An arginine sits on a loop of our target, flanked by two more, beside a helix that offers a largely uncharged surface. The target is a tetracycline repressor TetR C-terminal domain-containing protein from Actinomycetes, and the binder is a nanobody.

Here is the target: MPSVQHYGQEYIDGSRARITARVASYRRLAATAAELGGEAKIAFQTSLLAFEPVFFNDLLLALELHFAHRAPGPRDAYGDPLEEVRLLSEALLTGDGTLRADPGPDRQSSVLGLAAGDRVRLREADFVRLAAAFFTEAERRLR

And here is the starting nanobody: EVQLVESGGGLVQAGGSLRLSCVASGIISLDDIYAWYRQPPGNERDWVATIYDDITLYADSVKGRFTVSRDNAKNTLYLQMNSLEPEDTATYYCWDFTEDIWGQGTLVTVSS

The predicted pose of the binder on its target:
Amino acid sequence: MPSVQHYGQEYIDGSRARITARVASYRRLAATAAELGGEAKIAFQTSLLAFEPVFFNDLLLALELHFAHRAPGPRDAYGDPLEEVRLLSEALLTGDGTLRADPGPDRQSSVLGLAAGDRVRLREADFVRLAAAFFTEAERRLR
Amino acid sequence: EVQLVESGGGLVQAGGSLRLSCVASGIISLDDIYAWYRQPPGNERDWVATIYDDITLYADSVKGRFTVSRDNAKNTLYLQMNSLEPEDTATYYCWDFTEDIWGQGTLVTVSS
Repeated sequence: MPSVQHYGQEYIDGSRARITARVASYRRLAATAAELGGEAKIAFQTSLLAFEPVFFNDLLLALELHFAHRAPGPRDAYGDPLEEVRLLSEALLTGDGTLRADPGPDRQSSVLGLAAGDRVRLREADFVRLAAAFFTEAERRLR
Repeated sequence: EVQLVESGGGLVQAGGSLRLSCVASGIISLDDIYAWYRQPPGNERDWVATIYDDITLYADSVKGRFTVSRDNAKNTLYLQMNSLEPEDTATYYCWDFTEDIWGQGTLVTVSS
């Protein structure tokens, strides 16, 4: 299958905007839940705790899909966010959500610090940090 | 099939302490949310505490006095209750969010 060597800036901007809008929607839901009182607040916030990794794991897959045909990264890349997103997505799609390969040579060289054997279970802050690094690198390498 | 069994309730004097246990027939999972609720005699069931991974949450009425924890090797959740007051008298239940199951409860009576 042919790889895509370059993406236009408009496409990258559009992809970022769609990802950013989904994070904003999650944040609005969480903010609305914080305004509830009593048992309704507790029940809804409990459901949000369970929902958070489901939502952000799926949003990671959506991010990967926007750039699924991108050319492979360097074989010995150090802390490559493009490869990190690919590896996490592979764990979610083709496995039990457990990483099969290290995203970098050590935990400090990757954005999230996950290693082979770790479960992919993204919280909001993890996703936002990884997506920011992803788009920075996409603009540098895939434009 | 998952079952939850609470134990450790009993009669205690005000100011005393108890530790409740909730043993699960299945594995206690970091991916799941577990909670303690209590039902005072003649009243509605009230939320006490929640544990999810490294996150613990407490009702205002128990903050600083109660601690929820777990031992995954034993498939057991704990509720450590200190500085007990007569108002803490209730049947205490543990709850598994994912399976939506409750234990049968353990009675705690705090005498003045």

Every structure and binding effect I describe is a computed prediction, with nothing measured. Numbering is sequential along each chain, not an antibody scheme.

That central arginine is the target's R121, between R119 and R123. The nanobody meets them with D31 in CDR1 and D53 and D54 in CDR2, while its I33, Y52, W95 and F97 cover the target helix at T46, L49 and A50. Each candidate is built on the best design so far, the incumbent.

So, the L30D, Y52H candidate versus the starting design: it is predicted to bind far more weakly. Beforehand, binder L30 grazes target R121 and Y52 rests on target L49. Afterward there is no reliable pose, so contacts cannot tell us why.

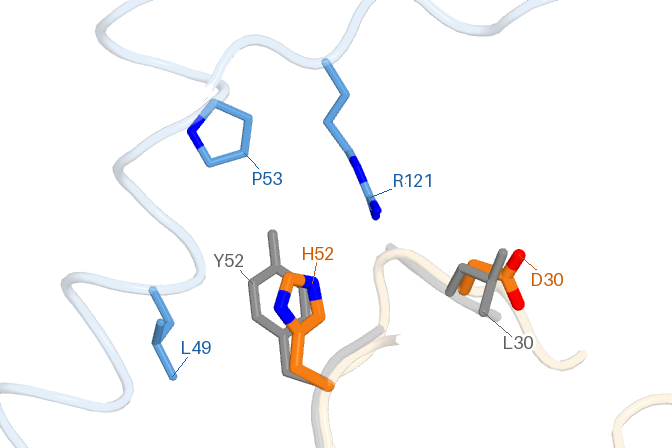
Y52H and L30D laid onto the earlier pose, with old side chains gray, new ones orange, and target L49, P53 and R121 blue. These views use one predicted model apiece and draw its polar contacts as dashes; the description keeps to bonds found in a majority of the models.

What is modeled next is I33Y with I55D, and it appears to impair binding severely. The isoleucines lie against the target helix and R123, respectively, and the candidate finds no convincing placement. Tyrosine may be too bulky against the helix, but we cannot separate the substitutions.

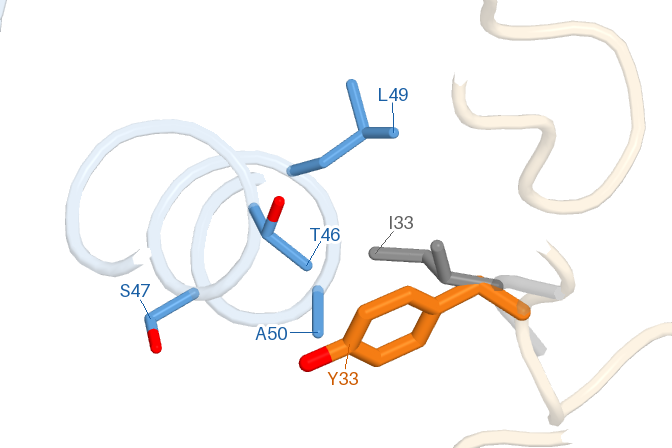
I33Y beside target T46, S47, L49 and A50.

When introduced together, Y52H, I55G, F97W and D100K improve predicted binding. H52 keeps target L49, adds A50, and hydrogen-bonds to R121 and, through a backbone contact, R123. Glycine gives up most of the packing on R123, perhaps letting CDR2 settle differently: binder L57 gains target Q45, while D53 loses its salt bridge to R123. In CDR3, W97 stays on target T46, and position 100 makes no lasting contact. All four carry forward.

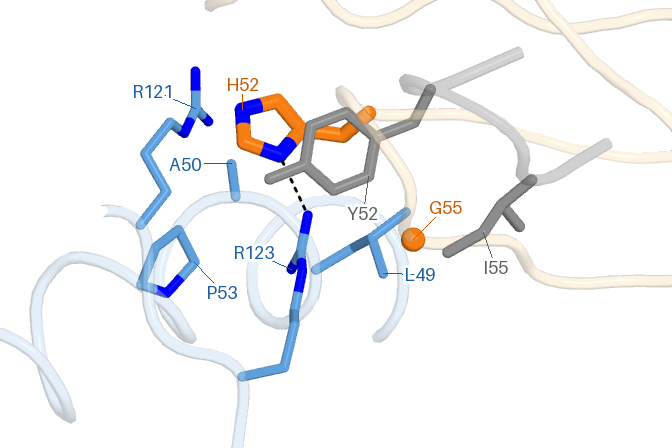
Y52H and I55G with target L49, A50, R121 and R123.

D53V with L57E is strongly unfavorable for predicted binding. In the incumbent, D53 pairs with target R121 and L57 leans on target Q45 and L49. No dependable pose remains, plausibly because we remove a useful charge and put another against a leucine.

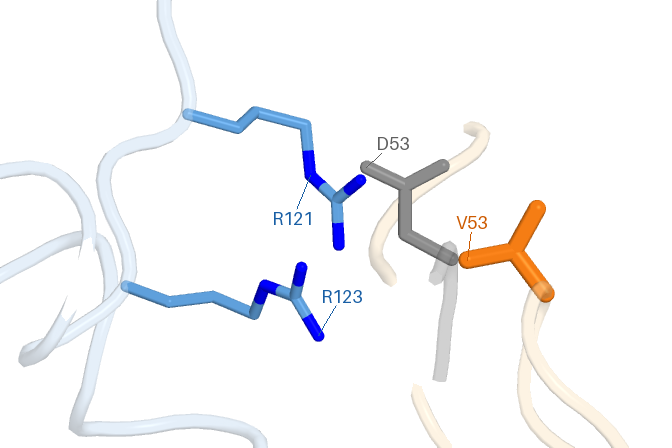
D53V near target R121 and R123.

Now L30D with E99R versus the incumbent: the candidate is predicted to bind tighter. Position 30 trades packing on target R119 and a backbone hydrogen bond with R121 for a salt bridge to R121, while binder H52 loses its bond to that arginine. Position 99 in CDR3 has no stable contact, so the aspartate is the likelier contributor. Both are kept. Notice that our incumbent now contains L30D and Y52H, the pair that fared badly in the starting background.

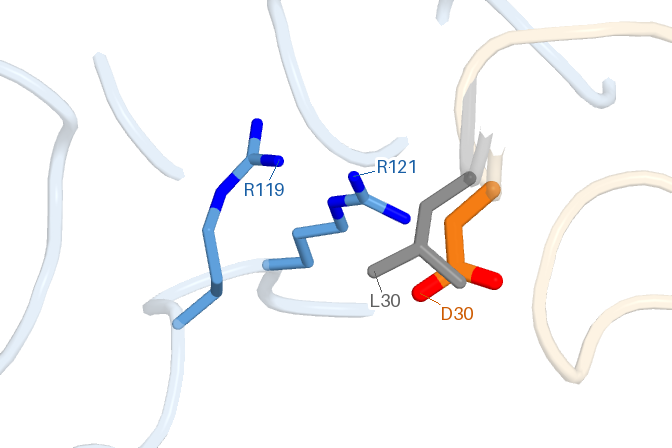
L30D beside target R119 and R121.

Here we model D54Y with W97H, and binding appears to suffer greatly. The binder gives up the acid paired with target R123 and shrinks the ring lying on target T46. Either could explain why no credible complex emerges.

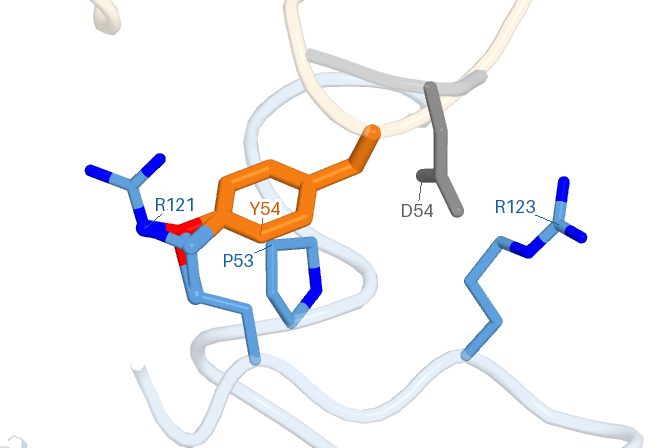
D54Y with target P53, R121 and R123.

Introducing D30L, H52Y, W97F and R99E, all returns to starting residues, sharply impairs predicted binding. L30 has a backbone hydrogen bond to target R121 in place of the salt bridge, and F97 loses hold of target T46. Y52 still packs and hydrogen-bonds, and position 99 stays out of contact, so I suspect positions 30 and 97.

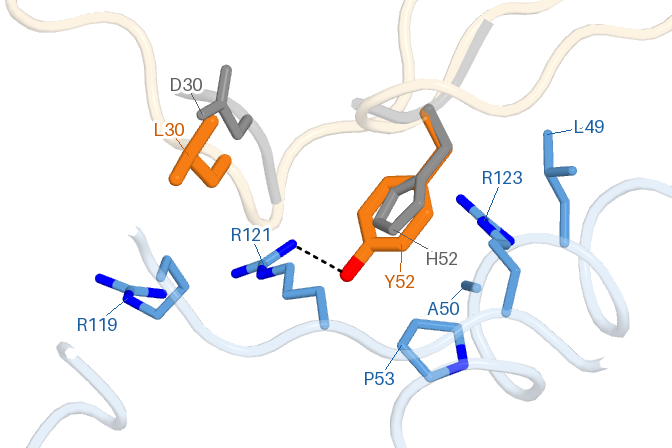
H52Y and D30L among target L49, A50, R119, R121 and R123.

D31W with D53Y is computed to be unfavorable. Both rings lie against target R121, but the aspartates' salt bridges to R119 and R121 disappear, as does a hydrogen bond from binder H52 to R123. Aromatic rings can stack on arginine, yet here that seems not to repay the lost charge pairing.

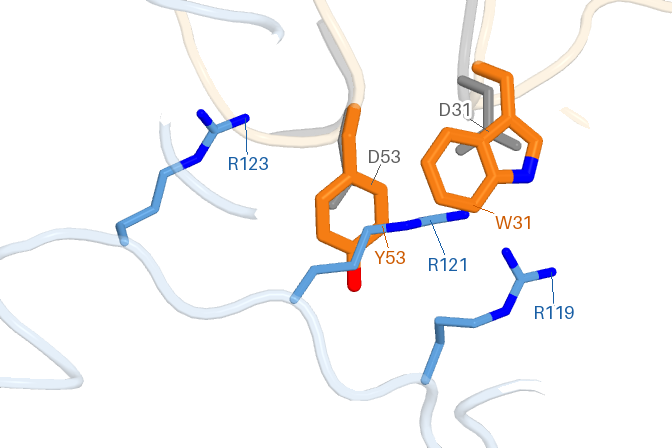
D53Y and D31W with target R119, R121 and R123.

So, D30W with L57H against the incumbent: predicted binding is much weaker. W30 touches target R119 and R121 but cannot form the salt bridge. H57 keeps leucine's partners, target Q45 and L49, though a polar ring may suit them less well.

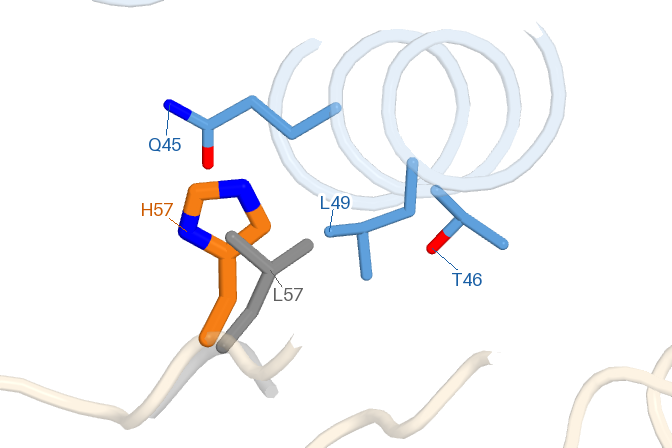
L57H beside target Q45, T46 and L49.

Modeled in this case are D31I, I33Q, H52N and D54R, and they appear to damage binding badly. Binder positions 30 and 31 lose their salt bridges. Q33 and N52 hydrogen-bond to the target helix backbone but let go of A50, and N52 drops the bonds to R123. R54 finds target D126, yet puts positive charge beside R123. The new bonds apparently cannot offset a poorer match to the arginines.

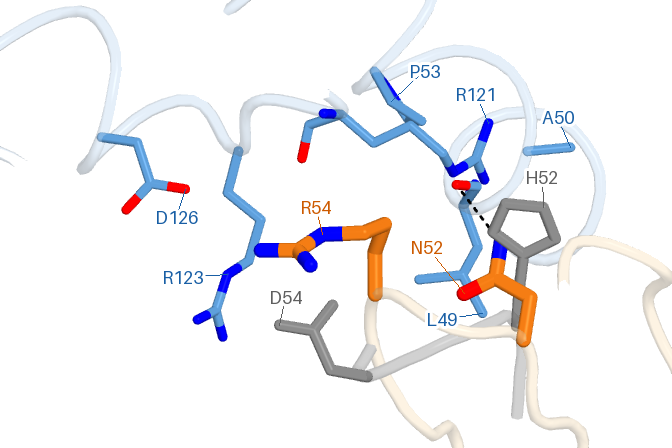
H52N and D54R with target L49, R121, R123 and D126.

When introduced into this binder, I33S, D53E, G55A and L57M leave predicted binding about the same, so the incumbent stays. E53 still pairs with target R121, M57 still covers Q45 and L49, and A55 remains marginal. S33 only brushes the helix and D54 loses its bridge to R123, perhaps balanced by new contacts from binder Y37 to target E39 and binder T50 to target T46.

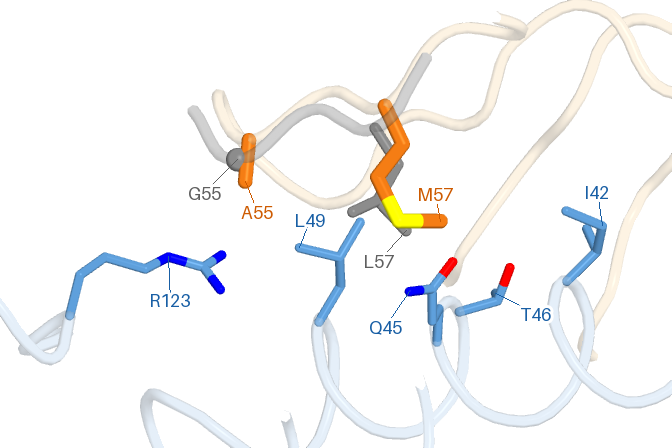
L57M and G55A near target Q45, L49 and R123.

The combination D31N, I33G, D53E and G55D is predicted to be highly unfavorable. D55 bridges to target R121 and R123, and E53 holds R121, but the pose shifts. N31 and G33 fall out of contact, and binder D30 and H52 lose their bonds to the arginines. Adding a salt bridge does not guarantee a net gain.

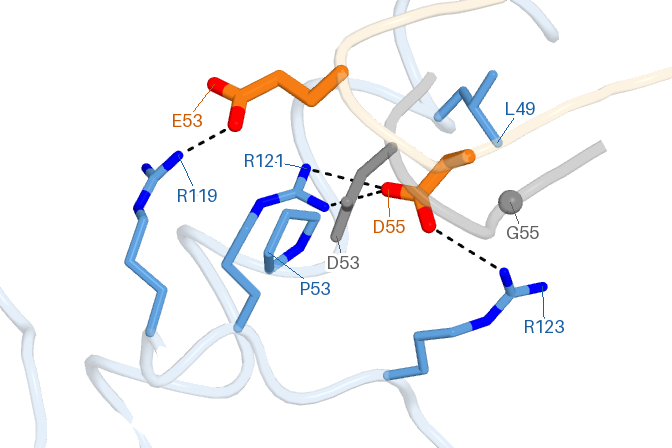
G55D and D53E with target L49, R119, R121 and R123.

Take G55T with L57S versus the incumbent: we expect far weaker binding. Threonine adds a branched side chain near target L49 and R123, and serine removes the leucine covering Q45 and L49. With no trustworthy pose, crowding and lost packing remain guesses.

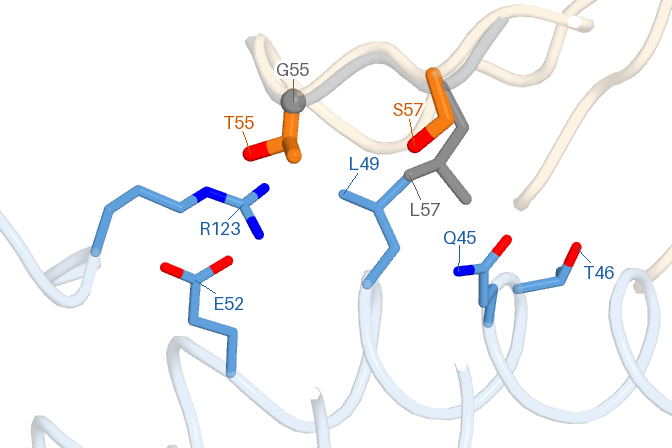
G55T and L57S laid onto the earlier pose, near target Q45, L49 and R123.

What we model now is I51V with D53E, and it appears to weaken binding greatly. Binder I51, in CDR2, hardly reaches target L49 to begin with, and valine loses that touch. The longer acid at 53 moves its bridge from target R121 to R119. Binder D54 picks up R121, while D30 loses it and H52 loses R123. Even conservative substitutions seem able to upset this network.

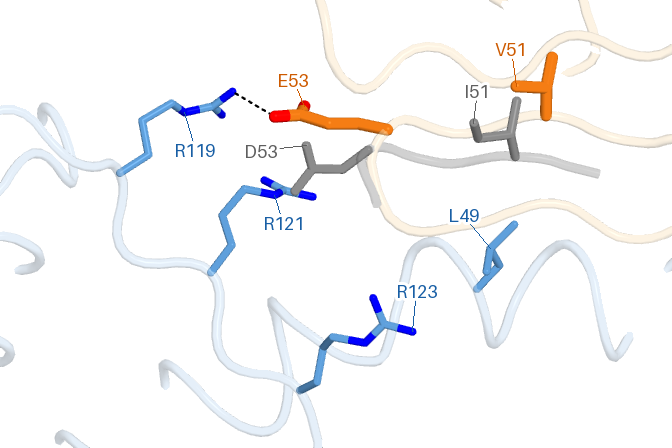
D53E and I51V with target L49, R119, R121 and R123.

Put into the incumbent, D53G, D54N, G55M and W97I severely impair predicted binding. Gone are the acids facing target R121 and R123, the glycine beside them, and the ring on target T46. The candidate cannot be placed reliably, and no single substitution takes the blame.

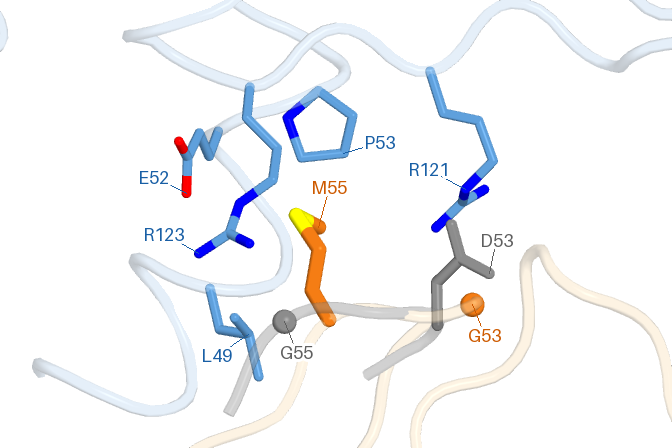
G55M and D53G near target L49, P53, R121 and R123.

I28V with I33V, both in CDR1, is favorable for predicted binding. Position 28 has no persistent contact either way, and V33 only skims target T46 and A50, where isoleucine packed. The gains lie elsewhere: binder T50, H52 and W97 reach target T46, P53 and S47, respectively. Perhaps a smaller side chain lets its neighbors close in. This becomes the incumbent.

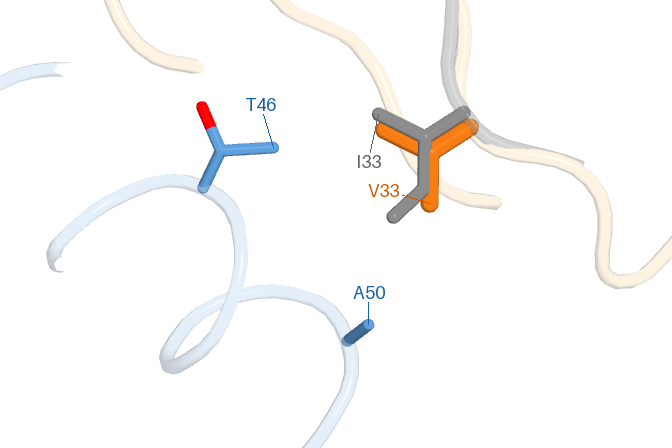
I33V beside target T46 and A50.

So, G55N with L57A versus that incumbent: the candidate is computed to bind much more weakly. Asparagine adds bulk near target R123, and alanine is probably too short to cover Q45 and L49 as leucine does. No clear pose emerges to check that.

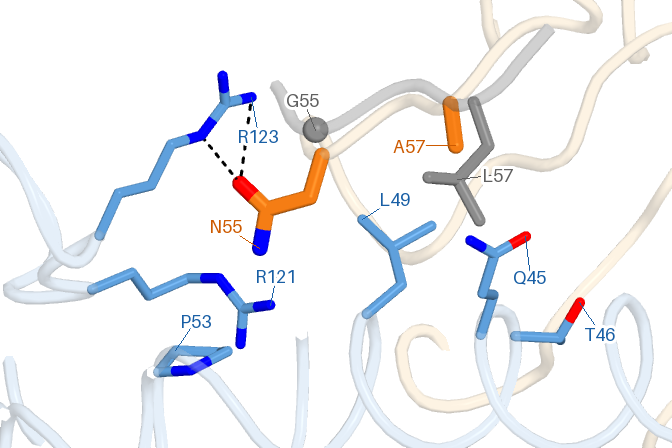
G55N and L57A with target Q45, L49 and R123.

We model D30L, T50M, D54E and W97M, and binding appears to fall steeply. The incumbent's D30 bridges to target R119 and R121, its D54 bridges to R123, and its T50 and W97 share target T46. Disturbing both the loop and helix contacts may be why the placement becomes uncertain.

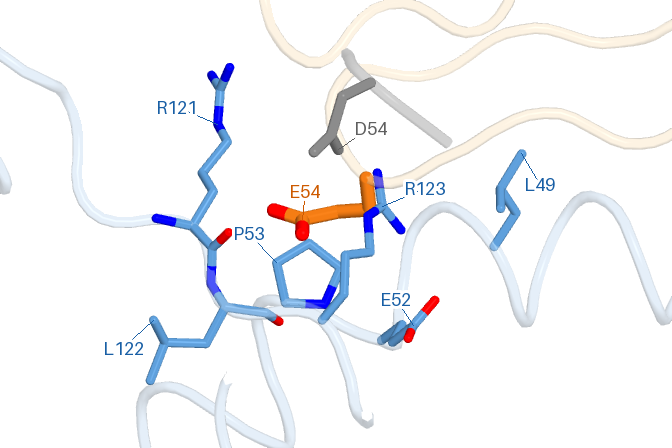
D54E laid onto the earlier pose, near target P53, R121 and R123.

The best design overall carries I28V, L30D, I33V, Y52H, I55G, F97W, E99R and D100K. It is predicted to bind far better than the start, with a confidently modeled interface.

Here is its sequence: EVQLVESGGGLVQAGGSLRLSCVASGIVSDDDVYAWYRQPPGNERDWVATIHDDGTLYADSVKGRFTVSRDNAKNTLYLQMNSLEPEDTATYYCWDWTRKIWGQGTLVTVSS

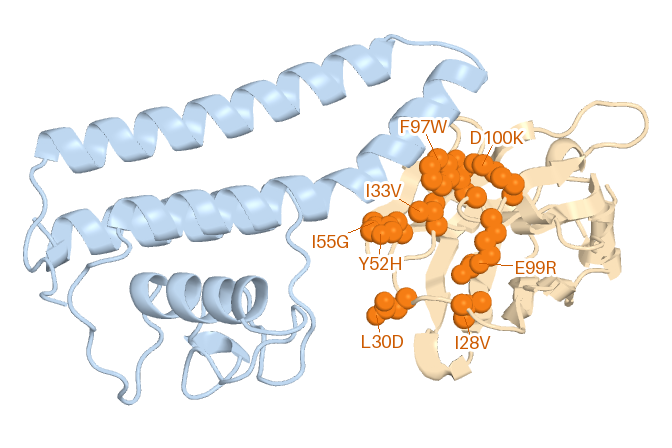
The whole final complex, with the target pale blue, the binder pale orange, and side chains that differ from the start as orange spheres.

What does this target want? Since substitutions always come in groups here, each preference is an inference. The predictions favor aspartates at binder positions 30, 31, 53 and 54, facing target R119, R121 and R123, with histidine at 52 linking the helix to R123. Along the target helix, they favor tryptophan at binder position 97 and leucine, or possibly methionine, at 57, supported by T50 and by framework W47 on target I42. They also favor modest size: valine at 33, and glycine or perhaps alanine at 55. They disfavor swapping the acids for neutral or positive residues, enlarging 55 beyond alanine, and making 57 short or polar. And they suggest judging each substitution in its background, because even aspartate to glutamate can come with a change of partners among these arginines.